# Charge and fit in a minibinder against a DUF3298 protein

An arginine on a loop of the target, a DUF3298 domain-containing protein from Flavobacteriaceae, reaches toward glutamates on the sheet of a 90-residue minibinder. Around it lies a site that mixes charged side chains, aromatic rings and an exposed strand edge.

Target sequence: MKKIISLFLVINTFISCAQKTKDQSKIEKEKYMIPIPEKSKDITKDNFTERVLSEVKHYDKEPVYFIRPIQNNCVYELLINDYPIYKDYGIEKLATPININRAILQSGPQTVTVRLYPLGDALKDAYGEGETITTLLPKTEMKIKVVKYEAFNISDELEDEIVVKEHTSPTKNDSSEFEGAGLPYYEYTFTFNAEVPYKNKGWLNGEDLAKFDKKELEKQVLKCYKNYLSVYKNKDLNNLLKLLYESEIRRRKSQYQNKQKINRVLSELEESLNYENKEFQPIENYETQFYGNGRIIALKHSSKKPVDFRLRGESAFWFTYEDGDDIMAYFPGVYLYLPKGQPLDSLQMIP

Starting binder: MKLKVVIYSLKDRLDGNYVILRLLQSEKGEYYVEIEYIFYVDDNATYRVKLYKTKNPSEEVLRKVISIVVFADNREALRKAFKRAERELS

Structure prediction before any mutation:
């Protein structure tokens, strides 16, 4: 009786383990919480480049838009059409312009949002000493140029930079004193017109996520982040490409990219999956961020109460790895939206 | 090991790369140079951090080191740049 039971348990365990492994593998694939759009379901590493390339058109004029910020007595974040483009929490001036085409979905008025923060410890961080500055100052200033180039290759067009818009942070009562002086935070907007030959849907057909219960929404977002993490843990390039396909169309199309550039994107995505010594970090110390006028949701490390200067404003999904003797960290942007009319469990990657 | 900033010398950005160089000192008084190199590709950030034990280098040496690293525009060039930076900090 004991011998028969033990043999039965071993056979059943082996058969059950093999069946559970197969069934669990199928279930886990079907339980990925990030839905894949129908047009993306047949994307693989073998067809990604040609499929993305087929969506990229070329035009007689291919304007590329950039933003040139010059900050004084503040640190900042920049958004284009409420889409996060850039952040800088240091005092050094940025010498190069920032491309913004991936946030320009179509021709017409575009909105620039500027978020200003006090210097905090930035002087101490730069010079080894200095006071902590917890408010914006009378001398706080942000100057922004929006520029464009009519050709894609910037090195060939250095003298052809066209200023589209200049804007300076607002001042009080026709004085030189910054309007937000004494505040712990100041946010303002201005607009410029863009003319682009393309049109991208992006997140425009997304639900306003403020209509959902906050706890249920954050629970769903965390499920998506954990599923995205599992794609990296399993090194599942084909699933990663399916998830990113529509976003890559938007990015490559808005930048008029050729086959070589798209192949580089594919190669970099594959490389990011194949780091052998990845150490995935806890998803913690984040704030839930809304972008795209409430249509986009992401988890970002806090910009207002940072626990680490390297984490400030970065994606809550990140991992470290080693490249020889070098310490590396990778922070993939994970931006989610809900297509209009879909239930909350259809939360998915933005196009 | 606890490190504190002695001189936060240089931050430079060229061609969409972001380099931060810090001079650090341990509680035992040993000097280190930390080089942080940041790539932004679309909505993704990659950070590379290198830490070199050194003998309190001059500001001229630190500026040379950051210029070597800032001009690296691919992975192999960056590896070569860090090797050269290590020699300058020796």
């Amino acid at each position: 009786m004991k011998k028969i039971i033990s043999l039965f348990l071993v056979i059943n365990t082996f058969i059950s383990c093999a069946q559970k492994t197969k069934d669990q593998s199928k279930i886990e694939k079907e339980k990925y919480m990030i839905p894949i759009p129908e047009k993306s379901k047949d994307i693989t590493k073998d067809n990604f480049t040609e499929r993305v390339l087929s969506e990229v058109k070329h035009y007689d004029k291919e304007p590329v838009y950039f933003i040139r910020p010059i900050q004084n007595n503040c640190v900042y974040e920049l958004l284009i059409n409420d889409y996060p483009i850039y952040k800088d929490y240091g005092i050094e001036k940025l010498a190069t312009p920032i491309n913004i085409n991936r946030a320009i979905l179509q021709s017409g008025p575009q909105t620039v949002t500027v978020r200003l923060y006090p210097l905090g410890d930035a002087l101490k961080d730069a010079y080894g000493e200095g006071e902590t500055i917890t408010t914006l100052l009378p001398k706080t200033e942000m100057k922004i140029k929006v520029v464009k180039y009519e050709a894609f290759n910037i090195s060939d067009e250095l003298e052809d930079e066209i200023v589209v818009k200049e804007h300076t942070s607002p001042t009080k009562n026709d004085s030189s004193e910054f309007e937000g002086a004494g505040l712990p935070y100041y946010e303002y907007t201005f607009t410029f017109n863009a003319e682009v030959p393309y049109k991208n849907k992006g997140w425009l057909n997304g639900e306003d996520l403020a209509k959902f219960d906050k706890k249920e929404l954050e629970k769903q977002v965390l499920k998506c982040y954990k599923n995205y993490l599992s794609v990296y843990k399993n090194k599942d390039l084909n699933n990663l490409l399916k998830l990113l396909y529509e976003s890559e169309i938007r990015r490559r199309k808005s930048q008029y990219q050729n086959k070589q550039k798209i192949n580089r994107v594919l190669s970099e995505l594959e490389e990011s999956l194949n780091y052998e010594n990845k150490e995935f970090q806890p998803i913690e110390n984040y704030e839930t961020q809304f972008y795209g006028n409430g249509r986009i949701i992401a988890l970002k490390h806090s910009s207002k109460k940072p626990v680490d200067f390297r984490l400030r404003g970065e994606s809550a999904f990140w991992f470290t790895y080693e490249d020889g003797d070098d310490i590396m960290a990778y922070f993939p942007g994970v931006y989610l939206y809900l297509p209009k009319g879909q239930p909350l469990d259809s939360l998915q990657m933005i196009p | 090991m606890k490190l504190k900033v002695v001189i936060y010398s240089l931050k430079d950005r060229l061609d969409g790369n972001y380099v931060i160089l810090r001079l650090l000192q341990s509680e035992k008084g040993e000097y280190y140079v930390e080089i942080e190199y940041i790539f932004y590709v679309d909505d993704n950030a990659t950070y590379r951090v290198k830490l070199y034990k050194t003998k309190n280098p001059s500001e001229e040496v630190l500026r040379k080191v950051i210029s070597i690293v800032v001009f690296a525009d691919n992975r192999e060039a960056l590896r070569k740049a860090f090797k050269r930076a290590e020699r300058e900090l020796s």

Every structure and ranking here comes from computation, and none from experiment.

In the starting complex, that arginine, R310, forms salt bridges with binder E34 and E36, while the binder's fifth strand pairs with the target backbone at I327, A329 and F331. Each mutant is made from the running best, initially this starting binder, and is compared with it.

## R48→E

Binder R48, on the fifth strand, forms salt bridges with target D323 and D326 and rests against M328. With glutamate in its place, the mutant ranks far worse. No reliable binding pose emerges, but the likely cause is repulsion between the new carboxylate and the target's aspartates.

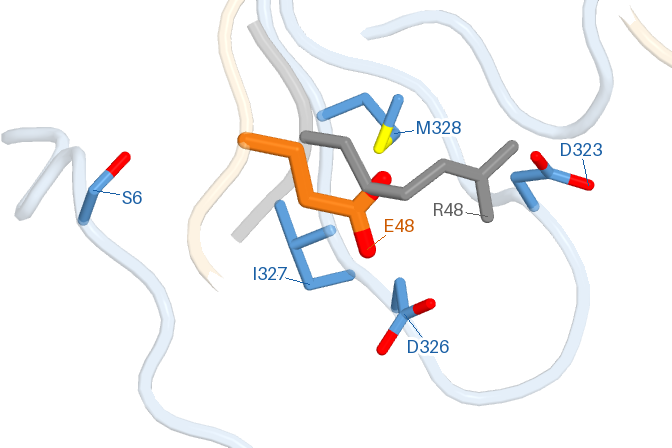
R48→E near target D323, D326 and M328, with the old side chain in gray, the new one in orange and target residues in blue. Dashes in these pictures mark polar contacts in a single prediction; the text follows the consensus of the predictions, so the two can differ.

## V49→K and R75→E

Binder V49, on the fifth strand, shares a backbone hydrogen bond with target I327, and R75, on the second helix, pairs with target E271 and D323. Substituting lysine and glutamate respectively gives a much worse ranking and no dependable model of the complex. Charge reversal beside an acidic patch is a plausible cause, although the lysine may also contribute.

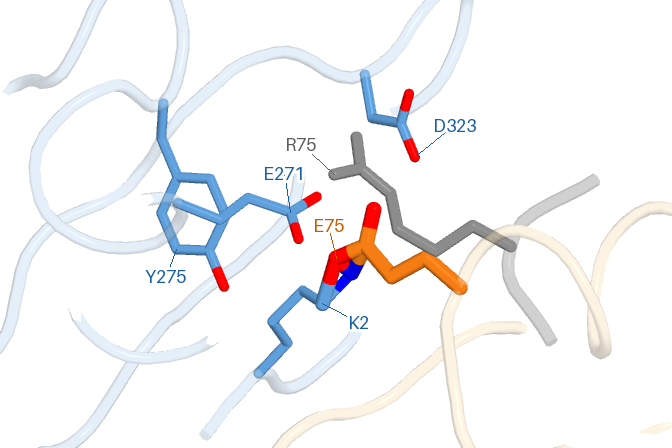
R75→E, shown with target E271, Y275 and D323.

## Y8→P and R48→K

Proline replaces binder Y8, a loop residue lying against target D125 and A126, while lysine replaces R48, the partner of target D323 and D326. This mutant ranks better and becomes the running best.

P8 now touches target Y127. K48 keeps the salt bridge to D326 and the contact with M328, but no longer pairs with D323. Read alongside R48→E, this suggests that positive charge matters more here than arginine itself. Proline may steady its loop, though neither substitution can be credited alone.

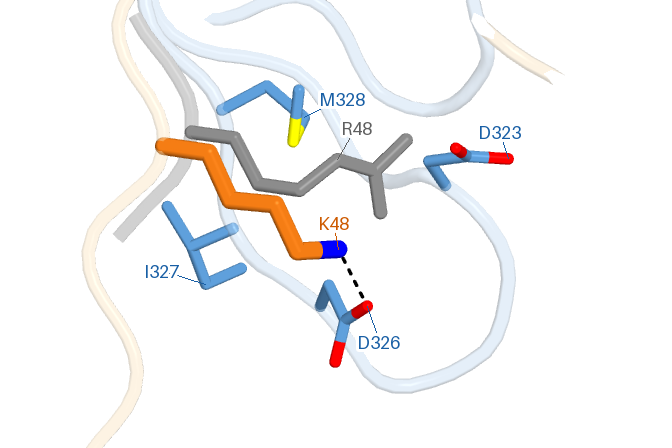
R48→K beside target D323, D326 and M328.

## D15→N and Y40→K

Binder D15, in a loop, has a backbone hydrogen bond with target T96, and Y40, on the fourth strand, hydrogen-bonds to target E314. Changed together to asparagine and lysine, they yield a mutant that ranks worse.

N15 only grazes T96, and K40 sits near the like charge of target K87. Packing is also lost between binder E36 and target R310, and between binder A45 and target F331. Repulsion from K87 may unsettle the sheet, but the effects of the two substitutions cannot be separated.

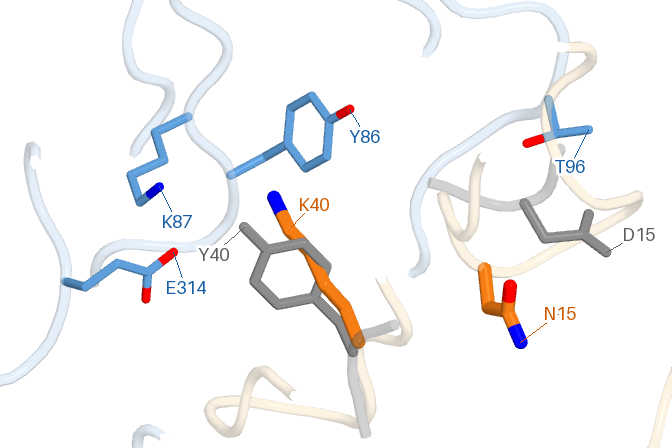
Y40→K and D15→N, with target Y86, K87, T96 and E314.

## N44→T

At the start of the fifth strand, binder N44 lies against target Y330 and P332 and hydrogen-bonds to the backbone of G333. Threonine leaves the ranking essentially unchanged, and the running best keeps asparagine. T44 preserves the packing without the hydrogen bond, which suggests that this bond is dispensable.

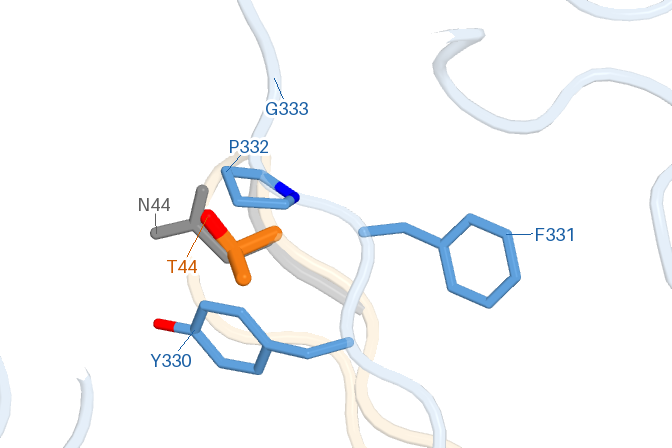
N44→T alongside target Y330, P332 and G333.

## R13→Y and N44→F

In the running best, R13 on the second strand hydrogen-bonds to target Y86, pairs with D88 and touches L94. It becomes tyrosine, while binder N44, next to target Y330 and P332, becomes phenylalanine. The pair ranks far worse, and the binder cannot be placed with confidence. A pocket that accepts asparagine or threonine may be too tight for a phenyl ring, but the tyrosine could equally be responsible.

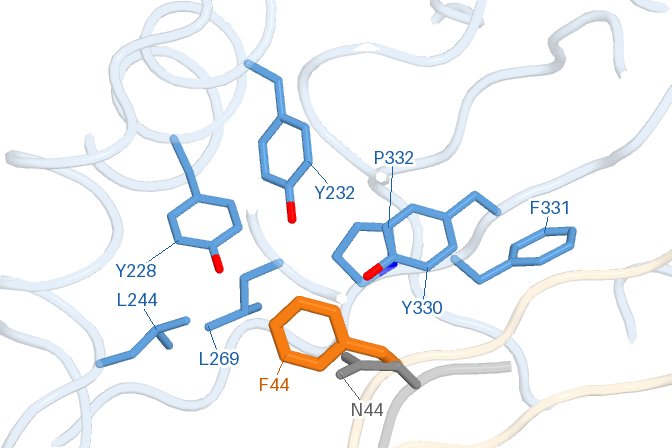
N44→F among target Y228, Y232, L244, Y330 and P332.

## D42→N

Binder D42, in the loop between the fourth and fifth strands, forms a salt bridge with target R252 and leans on R251, with the acidic E248 close by. Asparagine here ranks far worse, leaving no trustworthy pose. Because the amide keeps roughly the same shape, charge is the likely difference: attraction to the arginines appears to outweigh repulsion from E248.

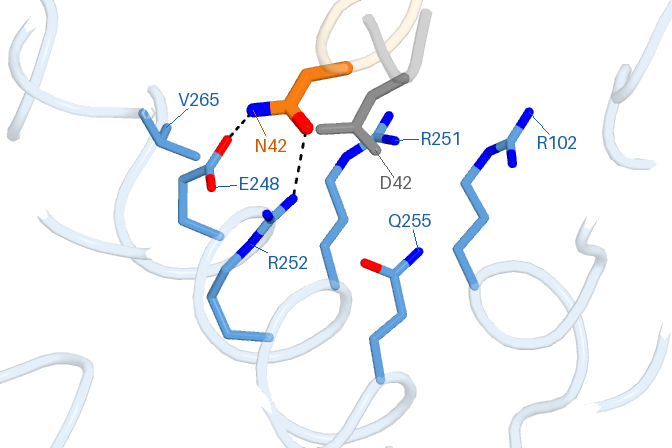
D42→N, with target R102, E248, R251 and R252.

## R75→P

Binder R75 packs against target Y275 in the running best, besides bridging to E271 and D323. When proline takes over, the design ranks much worse. P75 makes no lasting contact with the target, and binder E34 loses its salt bridge to target R310. Proline removes both the charge and a backbone hydrogen-bond donor, so a distorted helix may compound the lost pairing.

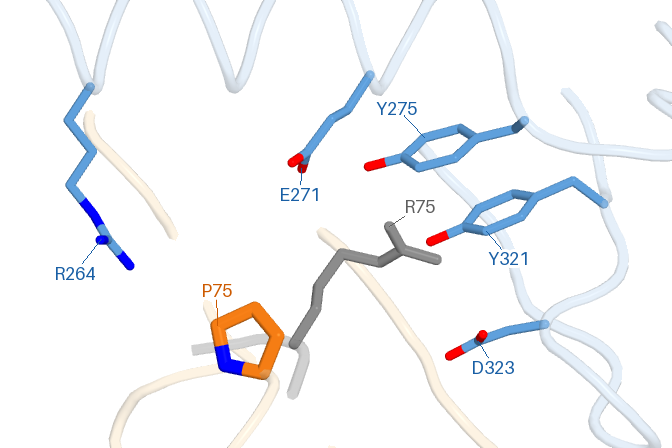
R75→P near target E271, Y275 and D323.

## R13→S

Serine shortens binder R13, whose side chain reaches target Y86, D88 and L94. The mutant ranks far better and takes over as the running best.

S13 merely brushes target L94, A95 and T96, but binder Y18, on the third strand, now settles against Y86 and L94. The long arginine probably obstructs this packing, and a bulky tyrosine at position 13 might do the same. Giving up a salt bridge can pay when it lets nonpolar surfaces meet.

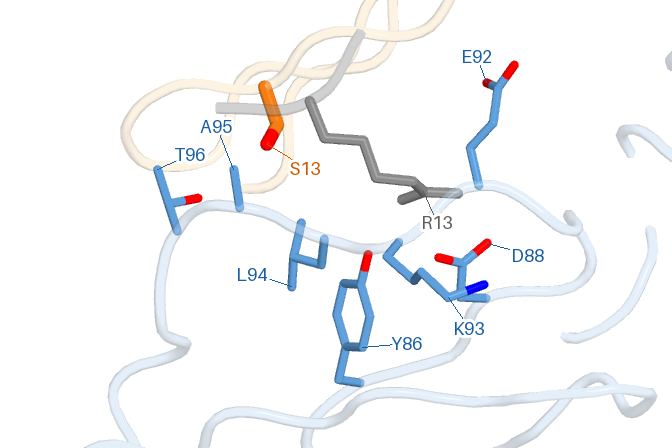
R13→S, with target Y86, D88, L94, A95 and T96.

## D43→G

Binder loop residue D43 forms salt bridges with target R102 and R251, hydrogen-bonds to Y83, nestles against Y83 and Y335, and pairs through its backbone with G333. The glycine mutant ranks far worse, and its placement on the target is uncertain. Removing the side chain presumably dismantles this network, and the added flexibility may loosen the loop.

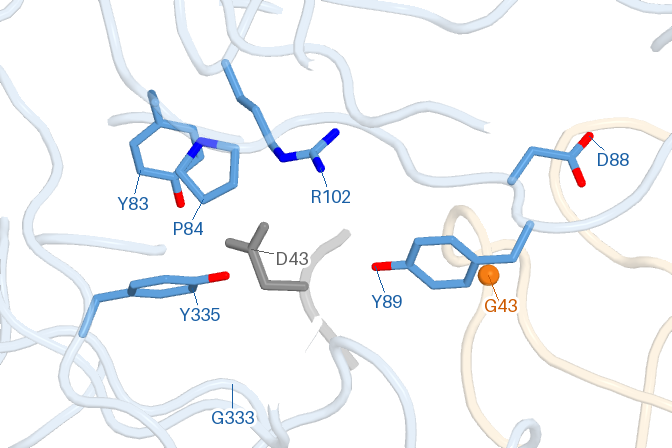
D43→G laid onto the earlier design's pose, with target Y83, R102, G333 and Y335.

## R75→D

Aspartate replaces binder R75 opposite target E271, Y275 and D323. The ranking is far worse. D75 lies close to the like charge of E271, and the salt bridges are gone. Together with the glutamate and proline mutants, this points to a need for a long, positive side chain here.

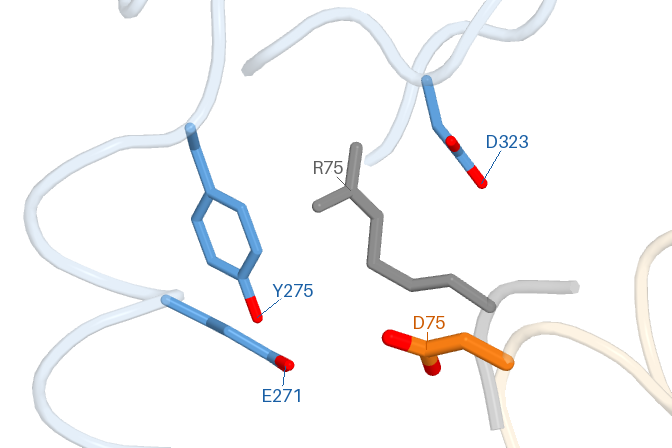
R75→D beside target E271, Y275 and D323.

## Y47→W

On the fifth strand, binder Y47 hydrogen-bonds to target E314, packs against E314 and F331, and pairs with the backbone of A329. Exchanging it for tryptophan makes the design rank much worse.

W47 keeps the backbone pairing and touches target R310, A329 and F331, but no longer engages E314. Elsewhere, binder R22 gains a salt bridge to target D125, while binder D42 and D73 lose backbone hydrogen bonds with target R102 and R264, respectively. The missing hydroxyl probably matters, and the larger ring may shift the binder.

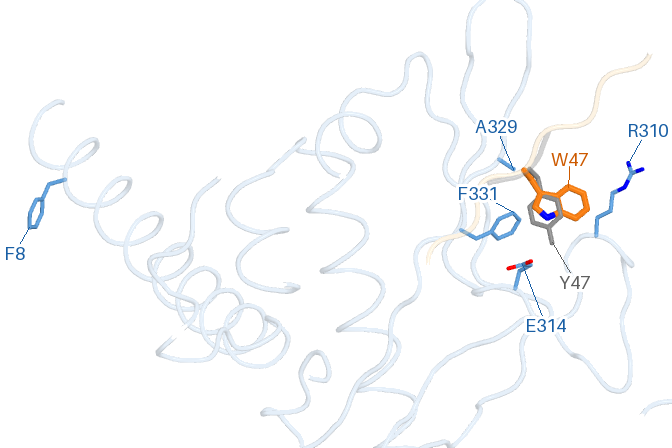
Y47→W among target R310, E314, A329 and F331.

## F39→K

Binder F39, on the fourth strand, has no persistent contact with the target. With lysine there, the mutant ranks better, and the substitution is kept. K39 forms a salt bridge with target E268, and its neighbor Y40 gains packing against target E314. The benefit likely comes from bringing a complementary charge within reach of the glutamate at 268.

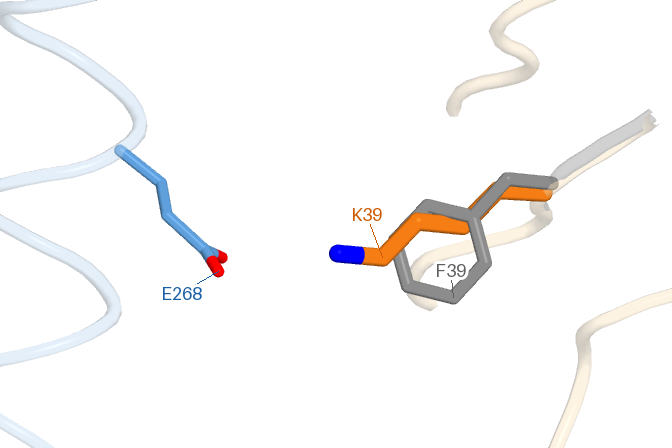
F39→K, shown with target E268.

## What this target wants from a binder

The best design overall carries Y8→P, R13→S, F39→K and R48→K. It ranks far better than the start, and its interface is predicted with confidence.

Its sequence: MKLKVVIPSLKDSLDGNYVILRLLQSEKGEYYVEIEYIKYVDDNATYKVKLYKTKNPSEEVLRKVISIVVFADNREALRKAFKRAERELS

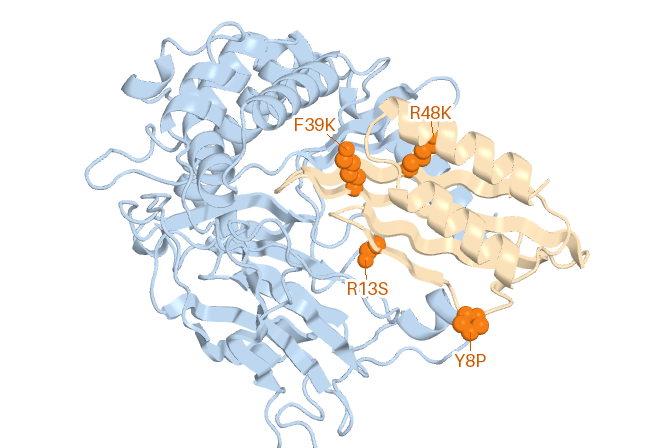
The whole final complex, with the target in pale blue, the binder in pale orange and side chains that differ from the start as orange spheres.

The predictions favor a binder that pairs its fifth strand with the target's strand edge and matches charge patch by patch. Aspartates at binder positions 42 and 43 suit the cluster of target R102, R251 and R252. Positive side chains suit the acidic regions: binder R75 faces E271 and D323, K48 faces D326, and K39 faces E268. Binder E34 and E36 complement target R310, although no mutant tests them.

Size matters as well. The models prefer tyrosine at binder position 47, and perhaps 40, for hydrogen bonding to target E314, and a small residue at 13 that leaves binder Y18 room to pack. Position 44 accepts asparagine or threonine, while proline at 8 is supported only in combination with K48. The predictions disfavor neutralizing the acidic loop, placing acids at 48 or 75, putting proline at 75, and enlarging the ring at 47.